The target is an antibiotic biosynthesis monooxygenase from Pseudomonadota: MSRVAVPEDCVVVAFVSQRADEDPAYERMARRMLELAQEQPGFLAVESVRGADGLGITLSYWVDQASAAAWGTHPEHREAQRLGHERWYRWHDIRVMRLLSSRSGAGVTPPEPPPGPA

The starting binder is a nanobody, numbered sequentially rather than by an antibody scheme: EVQLVESGGGLVQPGGSLRLSCAASGFDLSKYNMYWVRQAPGKGLEWVATIYAGGNSTYYVDSVKGRFTISRDNAKKSLYLQMNSLRAEDTAVYYCARGRIVRDDDYIVLMVFGYRGQGTLVTVSS

The predicted pose of the binder on its target:
């Protein structure tokens, strides 16, 4: 299964950030933003990772720039951005891009883990 | 398990109409946003239409507005795409889709095309 399959020419918003200290309020807000984003007109996908050192990258994918812009101005999202600036991030960068092409390739296959308890 | 099965594709002349159907099983159709996507020969995926849970509001790619209508019948567990005024550029394999979230350690992916069926071919040609 592909991790992300989205149309060519969609809009990608990259959010790169360095989180300061751990904060359970951040985790709750991040979950809320994920839930809310998927209900926005034009939303296609999001993928996100944050390392143990607090460096994070979130890519969100939108059908067009208008949809991405509407999400950027959503009141709950703007409140999350304000709290991030004031409390959670040492720094962040936002990049808005258009996806020109994509391809996927096979990688090395790690050993299969044993099945977990069911 | 989530299963989606598309049907209703075929060969049609420009200006014609087709109605695509999607049988959904393994989940409560009324609770999920649903999508139609298509893939033209040699091209990537293109989002076509969304129908939102709750109020059944809809959203369409500009190239199909006024020609295509997405709808669903929750009692029949079915999603539909009515396609009118078809053009050659609408030739594609059409898929119905539902969103899927995958979590793998610190990595999260949510994508609206995460579950798809095998697709149904629509060919618009003279």
């Amino acid at each position: 299964m592909s991790r992300v399959a989205v149309p060519e020419d969609c809009v990608v918003v990259a959010f790169v950030s360095q989180r300061a200290d751990e904060d359970p309020a951040y985790e709750r807000m991040a979950r809320r933003m994920l839930e809310l984003a998927q209900e926005q007109p034009g939303f296609l996908a999001v993928e996100s990772v944050r390392g143990a050192d607090g460096l994070g990258i979130t890519l969100s994918y939108w059908v067009d720039q208008a949809s991405a812009a509407a999400w950027g101005t959503h009141p709950e999202h703007r409140e999350a951005q304000r709290l991030g600036h004031e409390r959670w991030y040492r720094w962040h960068d936002i990049r808005v891009m258009r996806l020109l092409s994509s391809r996927s390739g096979a990688g090395v296959t790690p050993p299969e883990p044993p099945p977990g308890p069911a | 398990e989530v299963q989606l099965v598309e049907s209703g594709g075929g060969l049609v002349q420009p200006g014609g109409s087709l109605r695509l159907s999607c049988a959904a099983s393994g989940f409560d159709l009324s609770k999920y946003n649903m999508y139609w996507v298509r893939q033209a020969p040699g091209k990537g995926l293109e989002w076509v239409a969304t129908i939102y849970a709750g109020g059944n509001s809809t959203y369409y790619v500009d190239s199909v507005k006024g020609r295509f209508t997405i709808s669903r019948d929750n009692a029949k567990k079915s999603l539909y795409l009515q396609m009118n005024s078809l053009r050659a550029e609408d030739t594609a394999v059409y898929y119905c889709a539902r969103g899927r979230i995958v979590r793998d350690d610190d990595y999260i992916v949510l994508m609206v095309f995460g579950y798809r069926g095998q697709g149904t071919l629509v060919t618009v040609s003279s």

The site centres on the target's strand from Leu44 to Arg50, the preceding helix and loop, and a stretch near the N-terminus. The binder's CDR3 loop runs alongside that strand, with Ile108, Leu110 and Val112 making backbone hydrogen bonds to target Ser48, Val46 and Leu44. All structures and outcomes here are computed, not measured. Each round edits the best design so far, called the template.

Could aspartate 106 to arginine, with phenylalanine 113 to glycine, give the binder a tighter hold? In CDR3, Asp106 grazes target Ser48, Val49 and Arg50, while Phe113 rests against target Pro7 and Leu44.

No, the predicted hold is far looser, and no reliable bound arrangement emerges. Glycine removes a hydrophobic contact and arginine may repel target Arg50, so either could be responsible.

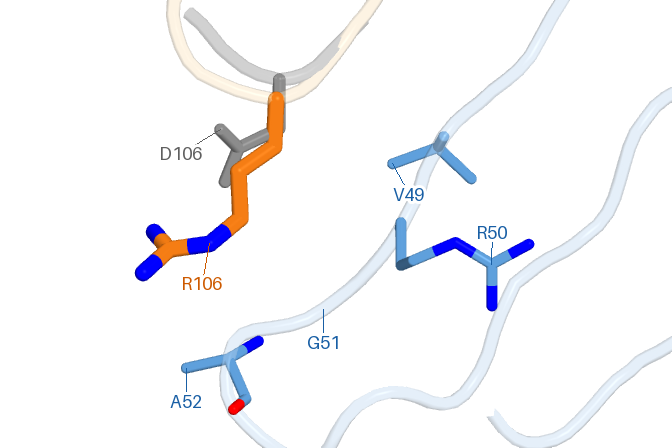
Aspartate 106 to arginine is shown near target Val49 and Arg50, with the old side chain gray, the new one orange and target residues blue. In every panel, a dashed line is a polar contact in that particular model; some don't hold up in repeat predictions, and the text doesn't count them.

Should you prioritize aspartate 106 to glycine with tyrosine 107 to valine when choosing binders to make? Asp106 skims the target strand, and its neighbour Tyr107 leans on target Arg3 and hydrogen-bonds to Glu47.

No, deprioritize it; predicted binding falls. Gly106 gains a backbone hydrogen bond with target Arg50, Val107 meets target Val49, and binder Tyr52 bonds to the backbone of target Gly42. These gains apparently cannot replace what Tyr107 supplies.

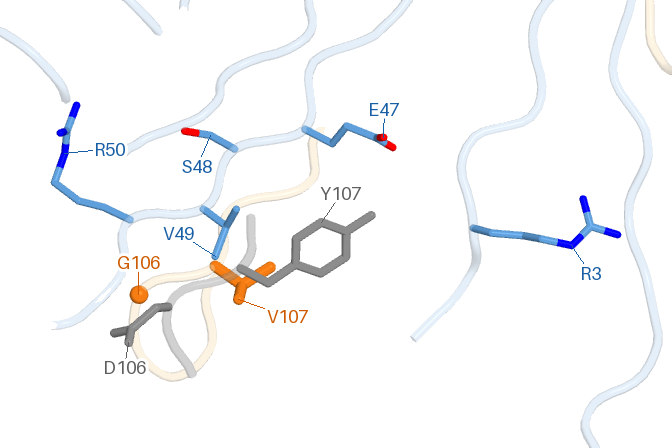
Tyrosine 107 to valine and aspartate 106 to glycine appear with target Arg3, Glu47, Val49 and Arg50.

Assume glycine 99 to proline and valine 102 to tyrosine are introduced in CDR3, where Gly99 has no lasting target contact and Val102 brushes target Arg3. Is binding predicted to drop?

No, it is predicted to rise, and this design becomes the template. Neither new residue touches the target steadily, though binder Leu45 now meets target Ala5 and binder Met111 leaves target Arg3. The contacts do not clearly explain the gain; proline may restrain the loop in a useful shape.

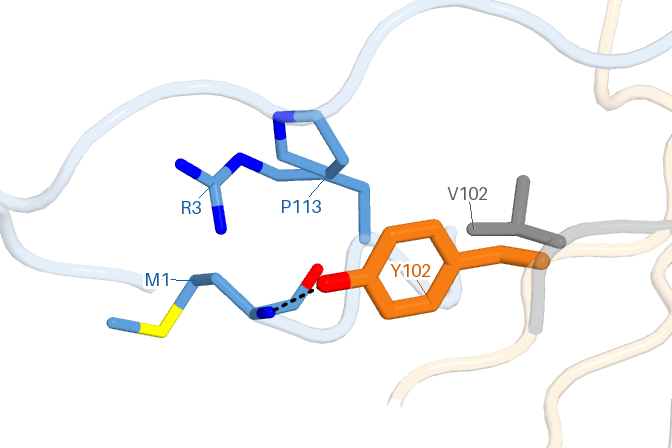
Valine 102 to tyrosine is drawn with target Met1, Arg3 and Pro113.

Would a variant with tyrosine 52 to serine and aspartate 106 to glycine outcompete the template? Tyr52, in CDR2, lightly touches target Glu39 through Gly42, as Asp106 does Ser48 through Arg50.

No, it is predicted to lose. Ser52 makes no stable contact, and Gly106 again bonds to target Arg50. Binder Tyr35 gains a hydrogen bond to the backbone of target Gln38, but binder Asn33 and Leu45 release target Glu39 and Ala5. Those losses may outweigh the new bonds.

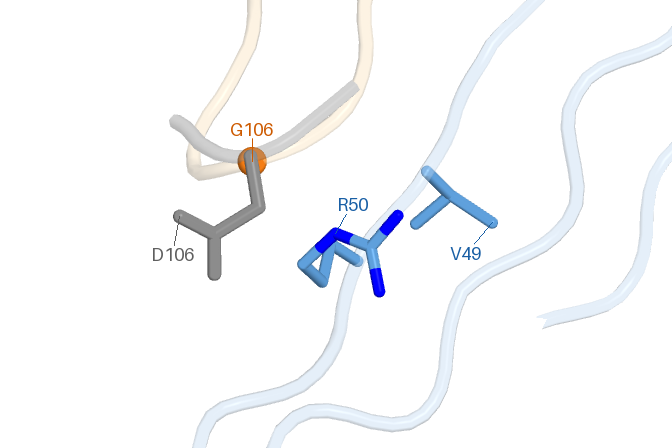
Aspartate 106 to glycine is shown beside target Val49 and Arg50.

Could tyrosine 52 to serine tighten the hold if paired with tyrosine 107 to valine? Tyr52 skims the target around Glu39, while Tyr107 presses against target Glu47 and hydrogen-bonds to it.

No, the modelled hold is looser. The binder shifts, leaving Ser52 without a steady partner and Val107 grazing target Ser48 and Val49. Binder Asn33 and Tyr35 find target backbone bonds, but contacts with target Glu39, Ala5 and Glu47 are lost. The tyrosines may help keep the binder seated.

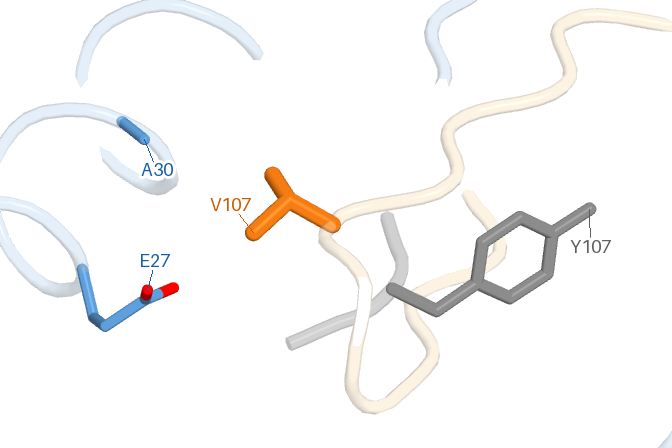
Tyrosine 107 to valine appears with target Glu27 and Ala30, the old binder laid onto the new pose.

Should you prioritize arginine 98 to phenylalanine with valine 109 to isoleucine? Arg98, at the base of CDR3, has no regular target partner, whereas Val109 lies against target Val4 and Glu47.

No, computed binding falls. Ile109 contacts target Arg3 and Val4, and binder Asp106 and Tyr107 gain contacts along the strand. However, binder Arg103 now approaches target Arg31, and repulsion between these positive charges may contribute to the decline.

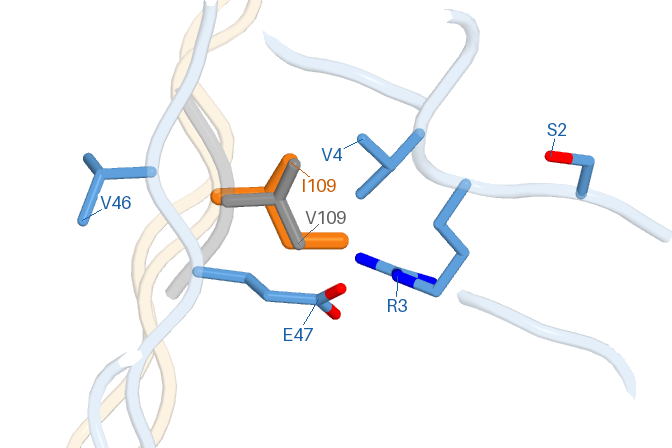
Valine 109 to isoleucine is drawn among target Arg3, Val4 and Glu47.

Assume leucine 110 to valine and methionine 111 to threonine are introduced. In CDR3, Leu110 sits against target Leu34, Gln38 and Phe43, and Met111 against target Val4 and Ala5. Is binding predicted to drop?

No, it is predicted to rise, and both edits join the template. Val110 keeps the backbone bond to target Val46 and nestles against Gln38 and Val46, while Thr111 only brushes the target's N-terminal stretch, Leu44 and Ala45. Both new residues are beta-branched, a shape that favors extended backbone, so they may steady the pairing with the target strand. Neither can be credited alone.

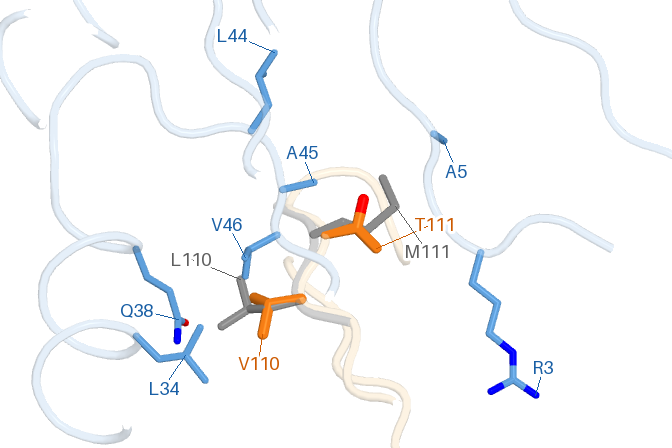
Leucine 110 to valine and methionine 111 to threonine appear with target Ala5, Leu34, Gln38 and Val46.

Would a variant with tyrosine 102 to aspartate and threonine 111 to isoleucine outcompete the template? Tyr102 now rests on target Arg3, and Thr111 lies lightly between the target's N-terminal stretch and strand.

No, it is expected to lose by a wide margin. The binder cannot be placed with confidence, so any explanation is tentative. Aspartate removes an aromatic surface, and isoleucine may fit poorly where threonine offers a small hydroxyl group.

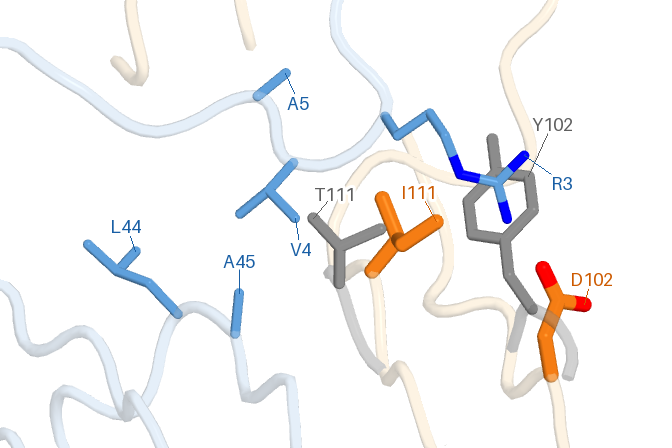
Threonine 111 to isoleucine and tyrosine 102 to aspartate are shown with target Arg3, Val4, Ala5 and Leu44.

Could aspartate 28 to threonine, with valine 112 to glutamine, give a tighter hold? Asp28, in CDR1, has no persistent target contact, while Val112, in CDR3, sits on target Phe43 and Leu44.

No, the predicted hold is much looser. Gln112 keeps the same partners and backbone bond, although binder Tyr52 leaves target Glu39. A polar amide probably suits this hydrophobic patch less well than valine does.

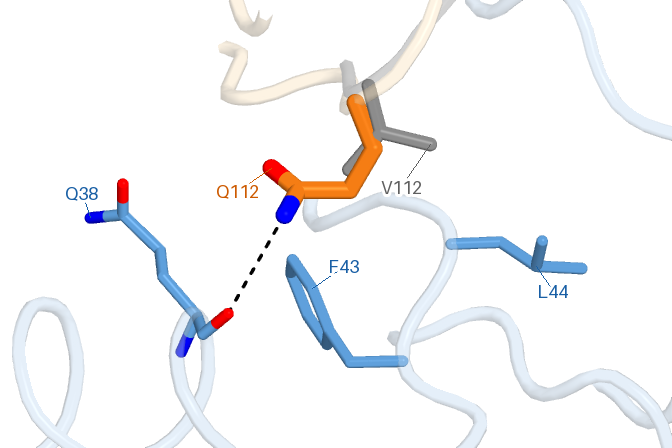
Valine 112 to glutamine is drawn with target Gln38, Phe43 and Leu44.

Does isoleucine 101 to leucine with valine 109 to isoleucine deserve priority? Within CDR3, Ile101 does not consistently reach the target, and Val109 touches target Glu47.

No, predicted binding falls. Leu101 also lacks a steady partner, and Ile109 adds target Arg3 and Val4. Meanwhile, binder Tyr102 and Tyr107 stop packing against target Arg3 and Glu47, suggesting that the edits disturb nearby side chains.

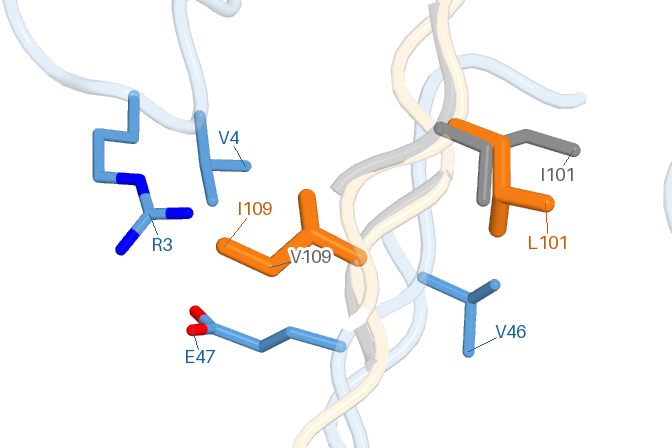
Valine 109 to isoleucine and isoleucine 101 to leucine appear with target Arg3, Val4 and Glu47.

Assume valine 109 to isoleucine comes with aspartate 106 to glycine instead. Val109 meets target Glu47, and Asp106 grazes target Ser48 through Arg50. Is binding predicted to drop?

No, it is predicted to stay about level, and the template stands. Gly106 keeps the light contacts, Ile109 again adds target Arg3 and Val4, and binder Tyr107 loses its packing against target Glu47. Gains and losses may roughly cancel.

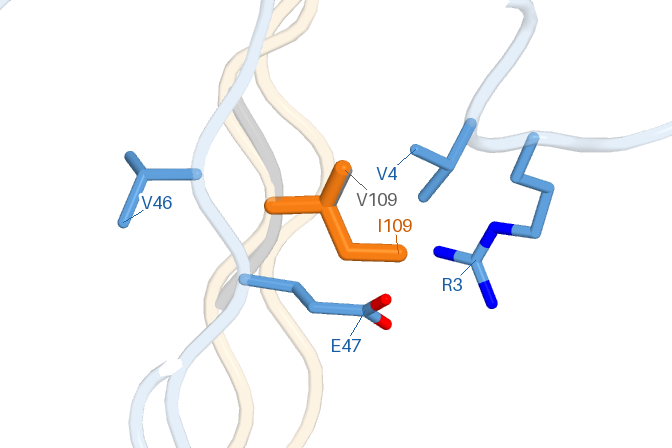
Valine 109 to isoleucine is shown beside target Arg3, Val4, Val46 and Glu47.

Would a variant with alanine 53 to glycine and valine 112 to glutamine outcompete the template? Ala53, in CDR2, has no settled target contact, and Val112 covers target Phe43 and Leu44.

No, it is predicted to lose. Gly53 gains nothing and Gln112 retains valine's contacts, but binder Tyr52 and Tyr107 no longer rest against target Glu39 and Glu47. A second decline with a different companion edit points toward glutamine as the likely cause.

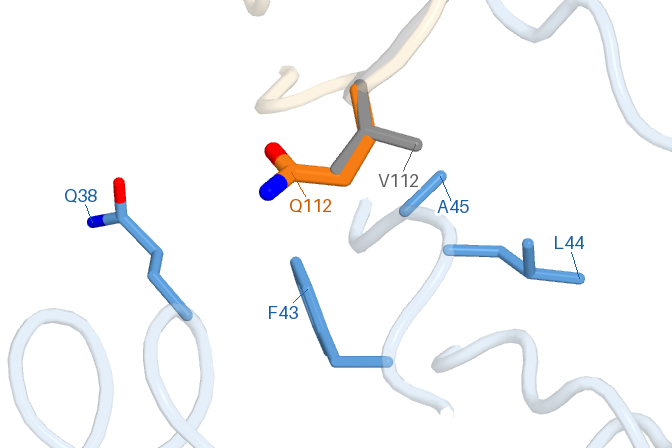
Valine 112 to glutamine appears near target Phe43, Leu44 and Ala45.

Could valine 109 to isoleucine and valine 112 to glutamine together tighten the hold? The first valine contacts target Glu47, the second target Phe43 and Leu44.

No, the computed hold loosens. Those contacts all persist, and Ile109 also reaches target Arg3 and Val4. Contacts alone therefore do not explain this round, though the cost of partly burying glutamine's amide could.

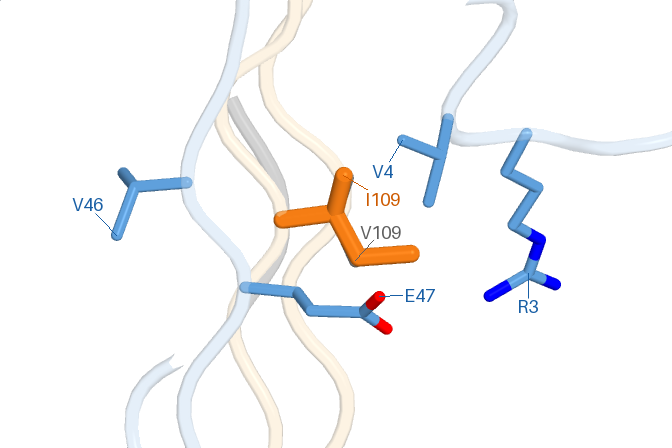
Valine 109 to isoleucine is drawn with target Arg3, Val4, Val46 and Glu47.

Should you prioritize tyrosine 107 to valine with valine 109 to isoleucine? Both existing residues lie against target Glu47, and the tyrosine hydrogen-bonds to it.

No, deprioritize it; expected binding falls. Val107 meets target Val49, Ile109 touches target Arg3 and Glu47, and binder Asp106, Ile108 and Val110 gain contacts with target Arg50, Leu34 and Phe43. Losing the tyrosine's ring and hydrogen bond plausibly costs more than these return.

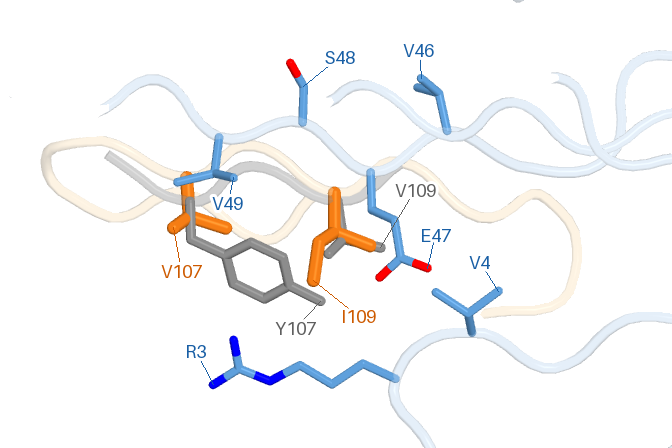
Valine 109 to isoleucine and tyrosine 107 to valine appear with target Arg3, Glu47 and Val49.

Assume tyrosine 52 to serine and valine 109 to isoleucine are introduced, replacing residues that rest on target Glu39 and Glu47, respectively. Is binding predicted to drop?

No, it is predicted to stay roughly level, so the template is kept. The binder shifts, with Ser52 against target Pro41 and Ile109 against target Arg3 and Glu47. Binder Asn33 and Tyr35 form new bonds to the target backbone, perhaps offsetting the lost hydrogen bonds to target Glu39 and Leu44.

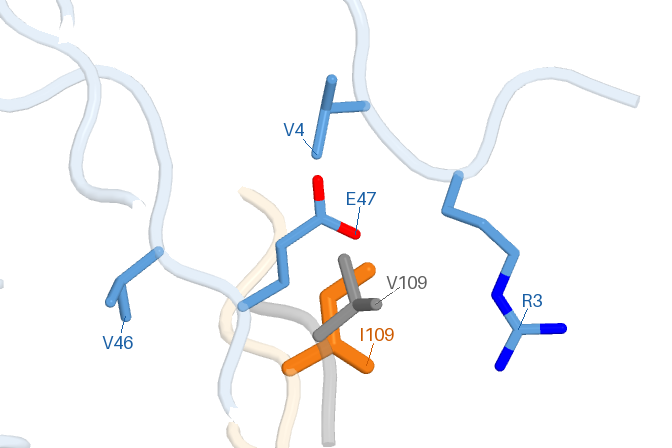
Valine 109 to isoleucine is shown among target Arg3, Val4, Val46 and Glu47.

The best design overall carries glycine 99 to proline, valine 102 to tyrosine, leucine 110 to valine and methionine 111 to threonine. It is predicted to bind far better than the starting nanobody, with a confidently modelled interface.

Its sequence is: EVQLVESGGGLVQPGGSLRLSCAASGFDLSKYNMYWVRQAPGKGLEWVATIYAGGNSTYYVDSVKGRFTISRDNAKKSLYLQMNSLRAEDTAVYYCARPRIYRDDDYIVVTVFGYRGQGTLVTVSS

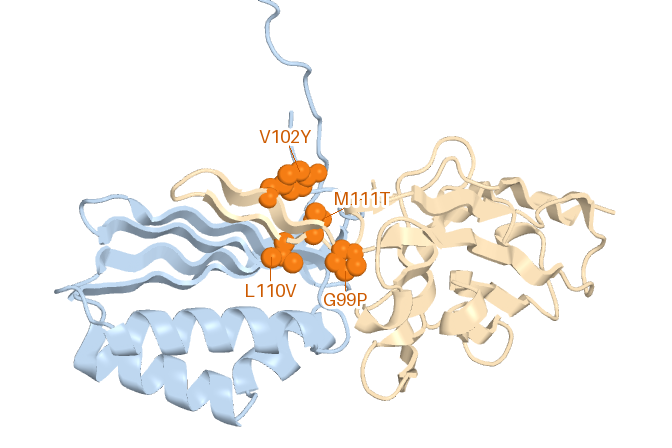
The whole complex shows the target in pale blue and the binder in pale orange, with side chains that differ from the start as orange spheres.

The predictions favor a CDR3 that pairs with the target strand through the backbone of binder positions 108, 110 and 112. Compact Val110 and Thr111 are favored together, as are Pro99 and Tyr102. Target Arg3 takes the ring of binder Tyr102 and a salt bridge from Asp104, while target Glu47 appears to want a hydrogen-bonding aromatic at binder position 107. Hydrophobic Val112 and Phe113 suit the patch around target Leu44. Outside CDR3, binder Asn33 and Tyr52 hold target Glu39, binder Tyr59 covers target Pro41 and Gly42, and binder Trp47 meets target Val63.

Because every round pairs two edits, individual blame remains an inference. Still, the predictions argue repeatedly against glutamine at binder position 112 and valine at 107, and strongly against Arg106 with Gly113 or Asp102 with Ile111. Designs with Ser52, Gly106 or Ile109 at best draw level, even when they add contacts. What the predictions favor is a well-paired strand, with nonpolar side chains on the target's hydrophobic patch and hydrogen-bond donors at its glutamates.